# Shaping a minibinder against the ribonuclease P protein

An exposed phenylalanine stood out at this site on the protein component of ribonuclease P, an aromatic ring on a helix with lysines and arginines around it. A 73-residue minibinder was modelled against this surface. All structures and binding effects described here came from prediction, and none was measured.

Target sequence: MRRSLTKSERLGKLSDIKRTFASGKRFSAPGAKLVFKTNELEYSRFMVTLVRNYGNSIQRNRAKRIGKEVFRLNKHRIKPGFDIVMVFFPNEDNYLPRETQMLKLLKKAGLYSSGGTQD

Starting binder sequence: QPPPRSREEHDASMDLFSGFVAAMRAAGIDEDEVPLPFDENYTVAEQRRAQREFLDRNPEYREPLAGYFEAQQ

Computed backbone of the complex, before any changes:
């Protein structure tokens, strides 16, 4: 509850999404791809999207909820100033496996701090 | 049920779009001034069609971007 994503922290404007996919940096892992780009804001914005034919509506809604929740609960450790897209491919849709996967990608990208070691 | 999109297919569609935008920049076209032809769920075929339709609607960009399409051959 205390770690809600605000409306402004959602990446939702179509032009911003398109620019992120056009020129963003990419990192991949089994089941997920991270695409991200600097923005001109003092905070980061997040989007979770699923590939076409990911699954049925129940599976898709669960996967989106889990991905958003991982961002929501970890946003205080994510570097500000980026537009961040997480693309899910079918995989285990439980919180801990998805969190592990997403945090590994964010660490690879240099966007995640594991505590007081942040410069 | 059709299979989920593979990462390779997703990458290929993104690469096609990224290449188009890079060509626009190289030709001096401000990508912020035009509605870019993209959807994150486009197949490669849909992305190619979107680029062709973009040029049909904006024929002034055909010549500046011709080199991009020749290089894709």
């Amino acid at each position: 509850m205390r770690r809600s994503l605000t409306k402004s922290e959602r990446l939702g404007k179509l032009s911003d999404i398109k620019r992120t996919f056009a020129s963003g940096k990419r990192f991949s892992a089994p089941g997920a791809k991270l695409v991200f780009k600097t923005n001109e804001l003092e905070y980061s914005r997040f989007m979770v999207t699923l590939v076409r034919n990911y699954g049925n509506s129940i599976q898709r809604n669960r996967a989106k909820r889990i991905g958003k929740e991982v961002f929501r609960l970890n946003k205080h450790r994510i570097k500000p100033g980026f537009d961040i897209v997480m693309v899910f491919f079918p995989n285990e849709d439980n919180y801990l496996p998805r969190e592990t996967q997403m945090l590994k990608l964010l660490k690879k990208a240099g966007l995640y701090s594991s505590g007081g070691t942040q410069d | 049920q059709p299979p989920p999109r593979s990462r390779e297919e997703h990458d290929a569609s993104m690469d096609l779009f990224s290449g188009f935008v890079a060509a626009m920049r190289a030709a001096g076209i401000d990508e912020d001034e035009v509605p870019l032809p993209f959807d994150e769920n486009y197949t490669v075929a849909e992305q190619r069609r979107a680029q062709r339709e973009f040029l049909d609607r904006n024929p002034e960009y055909r010549e500046p971007l011709a080199g991009y399409f020749e290089a894709q051959q």

The binder's N-terminal loop began alongside target Arg52 and Asn53. Its first helix crossed target Phe89, Lys33, Arg26 and Ala22, a long loop ran past target Arg19, Lys18 and Phe21, and its second helix reached back to Arg52. Each candidate was made from the reference, meaning the best design up to that point, and compared with it.

## The first helix and the long loop

According to the prediction, the Ser6→Asp + Ser18→Thr candidate bound the target worse than the starting design. Binder Ser6 had only grazed target Phe89, whereas binder Ser18 had hydrogen-bonded to target Arg26 and the backbone of Phe21 and Ala22. The candidate had no reliable placement on the target, so neither substitution could be singled out.

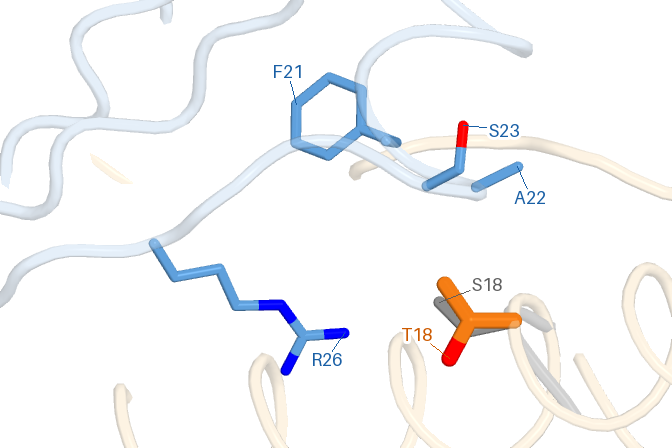
Ser18→Thr superimposed on the reference near target Phe21, Ala22 and Arg26, with the old side chain gray, the new one orange and target residues blue. Here and below, any dashes link polar atoms that lie close in one sampled model; the text counts only contacts that most of the models share.

Glu40→His made the binder stick more tightly in the model. The glutamate had rested against target Phe21 and hydrogen-bonded to Thr49; histidine did both and also lay against Thr49. A flat ring that can form hydrogen bonds plausibly suited this partly aromatic, partly polar patch. Elsewhere, binder Arg7 reached target Ala29 and binder Asp11 paired with Arg26, while binder Ser18 lost its bond to the Phe21 backbone. This candidate became the reference.

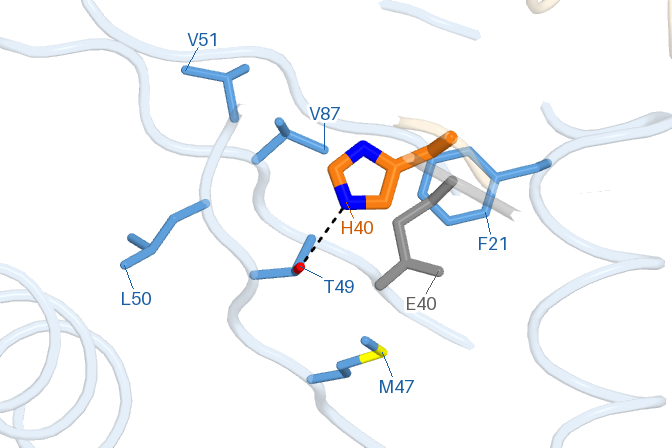
Glu40→His beside target Phe21, Thr49 and Val87.

Following Pro4→Ile + Ser18→Met, the binder was predicted to bind more weakly. Binder Pro4 had nestled against target Asn53 and Pro90, but isoleucine found no lasting partner. Methionine gave up the serine's bond to the Ala22 backbone and lay against target Arg62 and Arg65, with the whole binder docked differently. The pair was dropped.

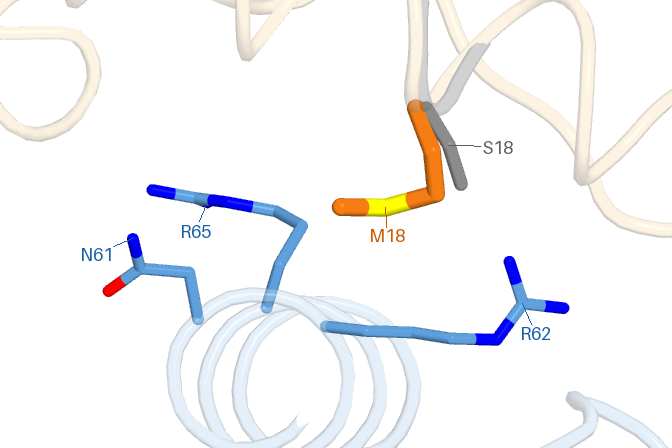
Ser18→Met near target Arg62 and Arg65, with the reference superimposed on the candidate.

For the binder carrying Tyr42→Phe, the computed association was disfavored relative to the reference. Either ring merely brushed target Arg52, so the local contacts did not explain why removing a hydroxyl mattered. The losses lay farther away, between binder Pro4 and target Asn53, binder Arg7 and target Ala29, and binder Asp11 and target Arg26.

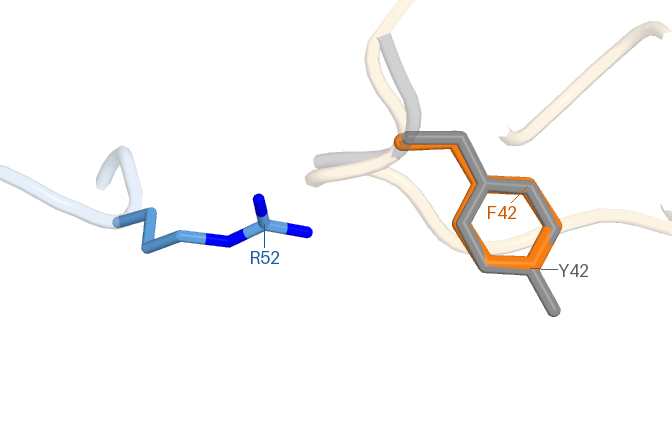
Tyr42→Phe next to target Arg52.

The His40→Pro candidate bound far worse, according to the prediction. Histidine had covered target Phe21 and Thr49 and hydrogen-bonded to the latter; with proline, no dependable complex emerged. Proline has no polar side-chain group and restricts the backbone, so it may have both removed an interaction and distorted the loop.

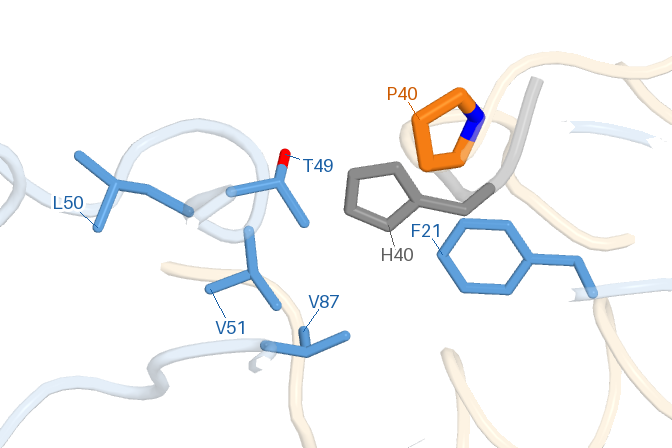
His40→Pro near target Phe21 and Thr49.

Put simply, Asp11→Glu + Glu31→His left the modelled binder sticking about as before. Binder Glu11 kept the aspartate's salt bridges to target Arg26 and Lys33 and also leaned on Arg26, suggesting that either acid could serve there. Binder His31 skimmed target Arg19, where the glutamate had had no regular contact, and binder Met14 slipped off target Val35. The reference was kept.

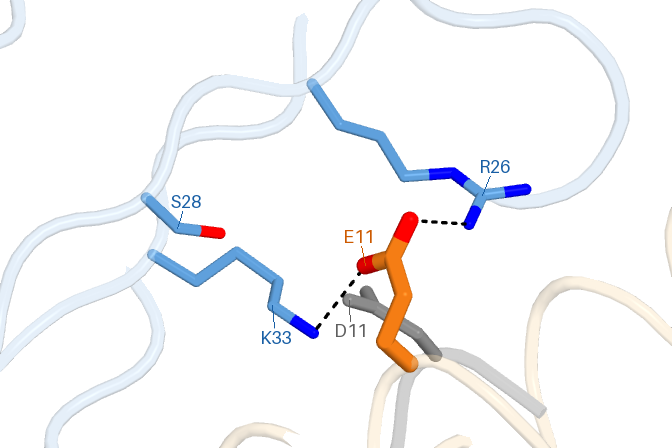
Asp11→Glu with target Arg26, Ser28 and Lys33.

Following Phe17→Leu + Phe38→Trp, predicted binding was much weaker. Binder Phe17 had lain against target Lys18 and Ala22, and binder Phe38 against Lys18 and Phe21. The candidate could not be placed with confidence. Shrinking one side chain and enlarging the other may have spoiled a close fit around the target helix, though their separate effects were unknown.

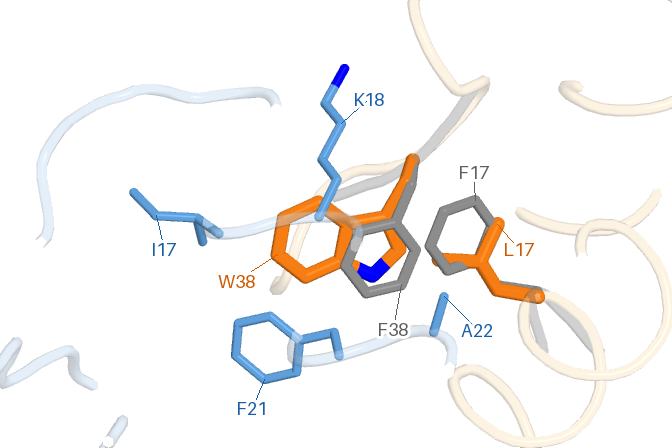
Phe17→Leu + Phe38→Trp superimposed on the reference near target Lys18, Phe21 and Ala22.

## Around target Arg52 and the edges of the site

With Arg5→Leu, the predicted association was favored over the reference. The binder's arginine had pressed against target Arg52, putting like charges side by side. Leucine instead allowed a hydrogen bond between the two backbones, one also seen in the starting design. Relief of repulsion was a likely reason for the gain, which came although binder Arg7 lost its packing with target Ala29, as did binder Asp32 with Arg19. Leu5 joined His40 in the reference.

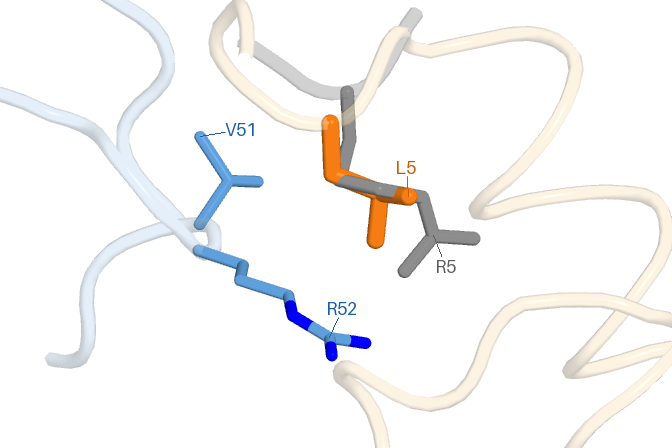
Arg5→Leu beside target Val51 and Arg52.

According to the model, the Asp32→Glu + Asn41→Ile candidate bound far worse. Binder Asp32 had formed a salt bridge with target Arg19. Binder Asn41 had fitted against target Val51 and Arg52 and hydrogen-bonded to the backbone of Leu50 and Arg52. No trustworthy arrangement was found for the candidate. An isoleucine side chain cannot make the amide's bonds, a plausible cost, but the longer acid could also have contributed.

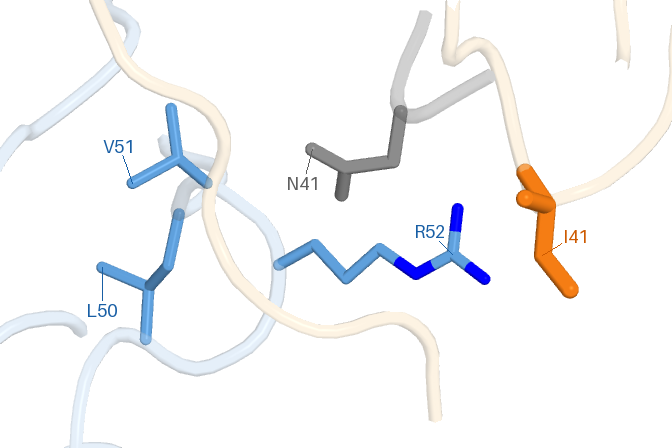
Asn41→Ile superimposed on the reference beside target Leu50, Val51 and Arg52.

Ser18→Gln made the binder stick much less tightly in the prediction. The serine had hydrogen-bonded to target Arg26 and the Ala22 backbone, and the glutamine candidate had no convincing position on the target. With its neighbors as they then stood, the longer side chain may have been hard to accommodate.

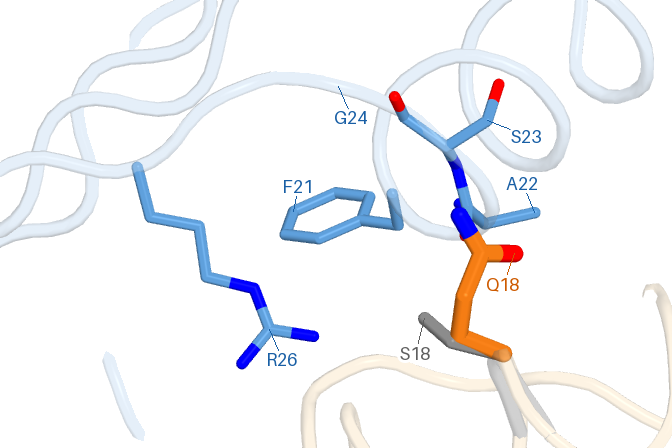
Ser18→Gln superimposed on the reference near target Ala22, Ser23 and Arg26.

Following Glu46→Asp, the binder was expected to bind more weakly. Both acids formed a salt bridge with target Arg52, so the contacts alone did not account for the difference. Aspartate is a carbon shorter and less comfortable in a helix, and either property might have mattered.

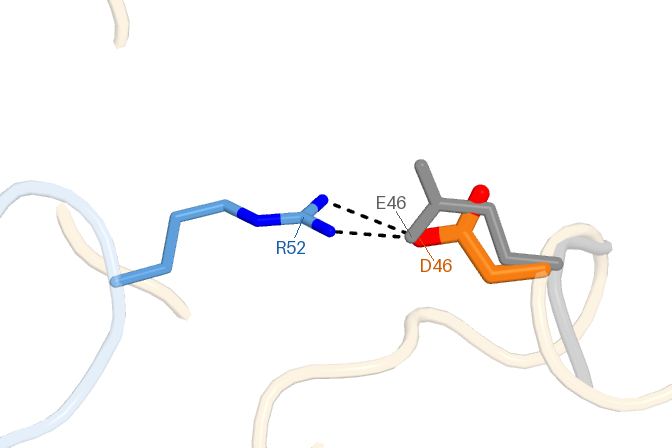
Glu46→Asp facing target Arg52.

For Pro4→Lys + Leu36→Ile, the modelled association was less favorable than the reference's. Binder Pro4 had sat against target Asn53 and Pro90, while lysine only skirted Arg52 and Asn53. Binder Leu36 had lain on target Lys18 and bonded to it through its backbone; isoleucine scarcely reached it.

The backbone hydrogen bonds from binder Pro3 to target Asn53 and from binder Leu5 to Arg52 also vanished, hinting that proline had held the N-terminal loop in shape. New contacts, including binder Phe38 with target Ile17, did not compensate.

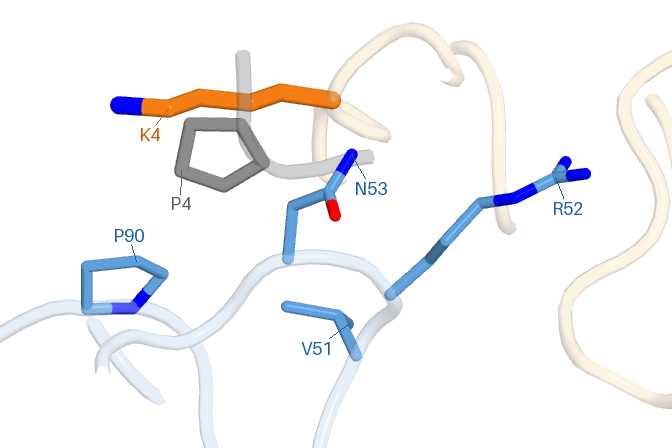
Pro4→Lys near target Arg52, Asn53 and Pro90.

## The strand face at target Arg26, Lys33 and Phe89

According to the prediction, the Arg7→Glu + Met14→Asp candidate bound better than the reference. Binder Glu7 kept the arginine's contact with target Phe89 and added a hydrogen bond to the Gly31 backbone. Binder Met14 had lain across target Phe21, Arg26 and Val35; aspartate stayed against Phe21 and formed salt bridges with Arg26 and Lys33. Binder Ser18 now touched target Ala22 without bonding to it.

Both substitutions made the helix more negative opposite a basic surface, which probably helped, although neither was tested alone. Both were carried forward.

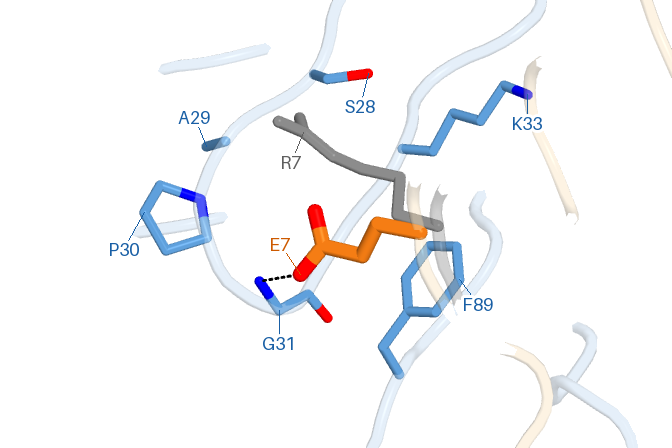
Arg7→Glu near target Gly31, Lys33 and Phe89.

Put simply, His10→Phe + Ser18→Gln tightened the predicted grip. Binder Phe10 gave up the histidine's hydrogen bond to target Lys33 but still lay against Lys33, Val87 and Phe89, a largely nonpolar bed that would suit a phenyl ring. Binder Gln18 rested on target Arg26, whereas serine had touched Ala22.

Binder Glu7 gained a salt bridge to target Lys33, and binder Arg25 bonded to the Ala22 backbone. Meanwhile, binder Asp14 left Phe21 and Lys33, and binder Asp15 left Arg26. The pair entered the reference. Ser18→Gln had fared very badly by itself in an earlier background, so either the altered helix now accommodated it or Phe10 outweighed its cost.

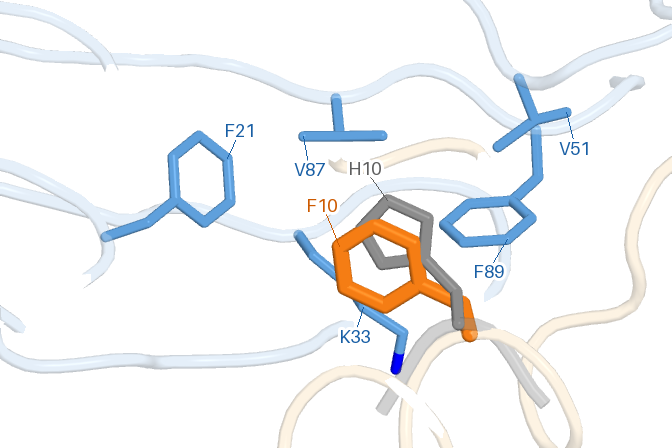
His10→Phe among target Lys33, Val87 and Phe89.

Following Asp11→His + Leu36→Ile, computed binding was about as strong as before. Binder His11 traded a salt bridge with target Lys33 for a hydrogen bond, and settled against Lys33 and Phe89. Binder Asp14 took up a salt bridge to that lysine as binder Glu7 withdrew, suggesting that the acids could cover for each other. Binder Ile36 kept the leucine's contacts with target Lys18, and binder Phe38 reached target Leu14 and Ile17. Neither substitution was adopted.

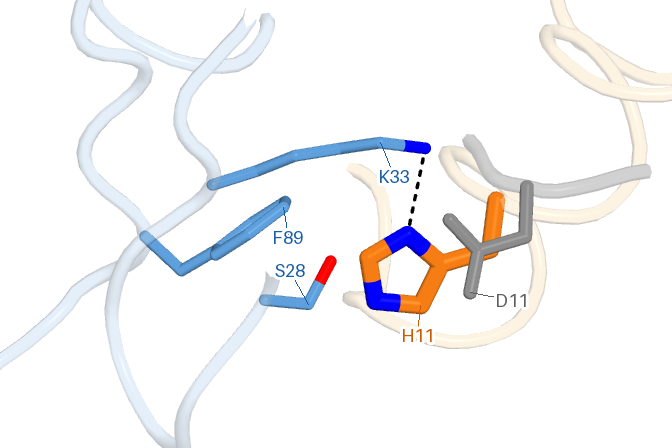
Asp11→His beside target Ser28, Lys33 and Phe89.

## Across the long loop and the two helices

For the binder carrying Asp32→Glu + Glu46→Tyr, the predicted association was strongly disfavored. Binder Glu32 kept the salt bridge to target Arg19 but no longer lay against it. Binder Tyr46 lost the glutamate's salt bridge to target Arg52 and made no consistent contact in its place. That lost charge pair was the more obvious suspect, though the comparison could not separate the two.

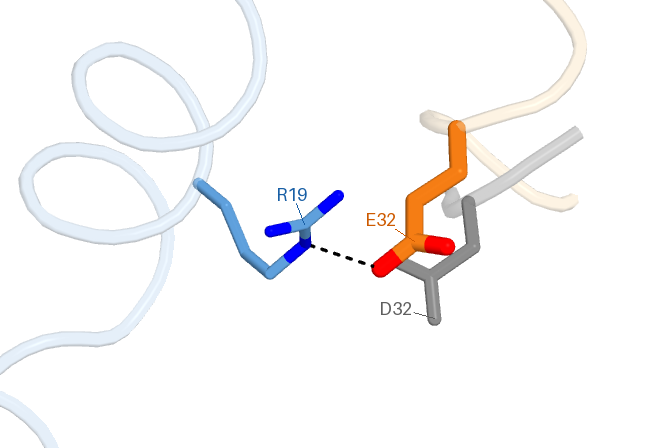
Asp32→Glu facing target Arg19.

The Leu36→Ile + His40→Asn candidate bound much like the reference, according to the prediction. Binder Ile36 stayed against target Lys18 without the backbone hydrogen bond, and binder Asn40 kept Phe21 but lost Thr49. Binder Glu7 also eased away from target Lys33. New contacts of binder Phe38 with target Leu14 and Ile17, and of binder Arg25 with Ser23, may have offset these losses. The reference stood.

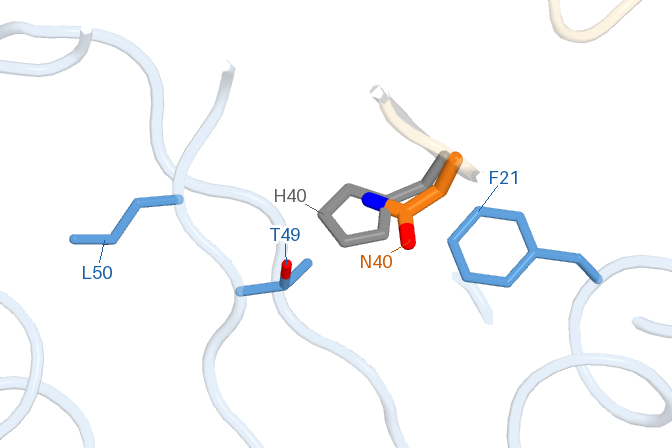
His40→Asn near target Phe21, Thr49 and Leu50.

Glu7→Met left the binder sticking about as tightly in the model. Methionine lost the glutamate's salt bridge to target Lys33 and its bond to the Gly31 backbone, yet still lay along Lys33 and Phe89. A negative charge was apparently dispensable here when that packing remained. Glu7 was retained.

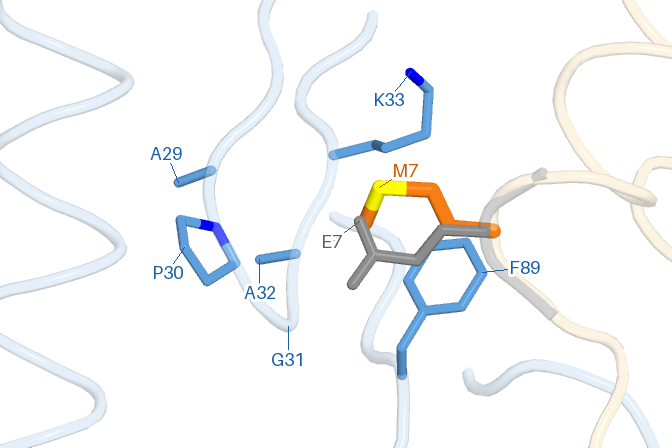
Glu7→Met near target Gly31, Lys33 and Phe89.

Following Glu46→Ser, the binder was predicted to bind more weakly. The short, neutral serine lost the salt bridge to target Arg52 and found no stable alternative. Binder His40 also lost its contact with target Phe21 and its bond to Thr49, while binder Tyr42 met Phe21 and binder Leu5 met Val51. Taken with the aspartate and tyrosine candidates, this suggested that position 46 needed both charge and reach.

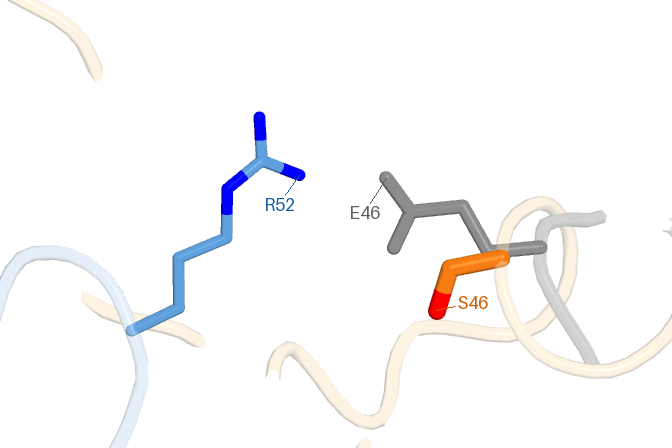
Glu46→Ser facing target Arg52.

## The whole interface

The best design was the one reached with His10→Phe + Ser18→Gln. In all it carried Arg5→Leu + Arg7→Glu + His10→Phe + Met14→Asp + Ser18→Gln + Glu40→His. It was predicted to bind far better than the starting design, with a confidently modelled interface.

Final binder sequence: QPPPLSEEEFDASDDLFQGFVAAMRAAGIDEDEVPLPFDHNYTVAEQRRAQREFLDRNPEYREPLAGYFEAQQ

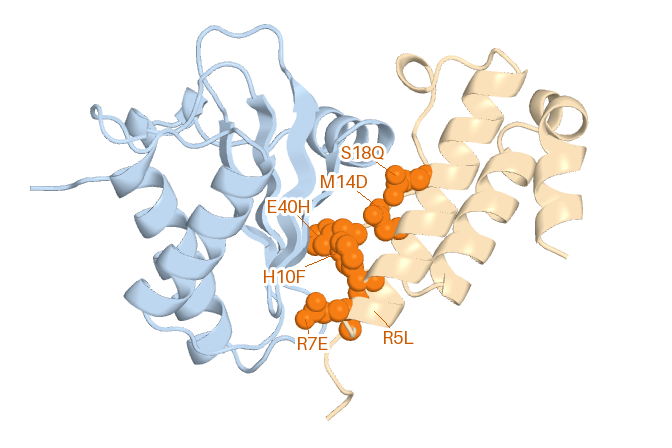
The final complex, with the target pale blue, the binder pale orange and side chains that differ from the start as orange spheres.

The predictions favored a binder that met the target's basic residues with acids: Glu46 for target Arg52, Asp32 for Arg19, Asp14 for Arg26, and Asp11 and Glu7 for Lys33. Position 46 did best with glutamate specifically, while 7 and 11 were more forgiving. Rings were favored over the nonpolar patches, with binder Phe10 on target Val87 and Phe89, and binder Phe17, Phe38 and His40 around target Phe21. Along the target loop holding Arg52 and Asn53, the favored designs kept binder Pro4, an uncharged Leu5, the hydrogen-bonding amide of Asn41, and Tyr42.

The predictions argued against a positive charge at binder position 5, proline at 40, a shorter or neutral side chain at 46, and changing Phe17 and Phe38 together. Position 18 called for caution, since glutamine was favored there only in the company of other substitutions on the first helix.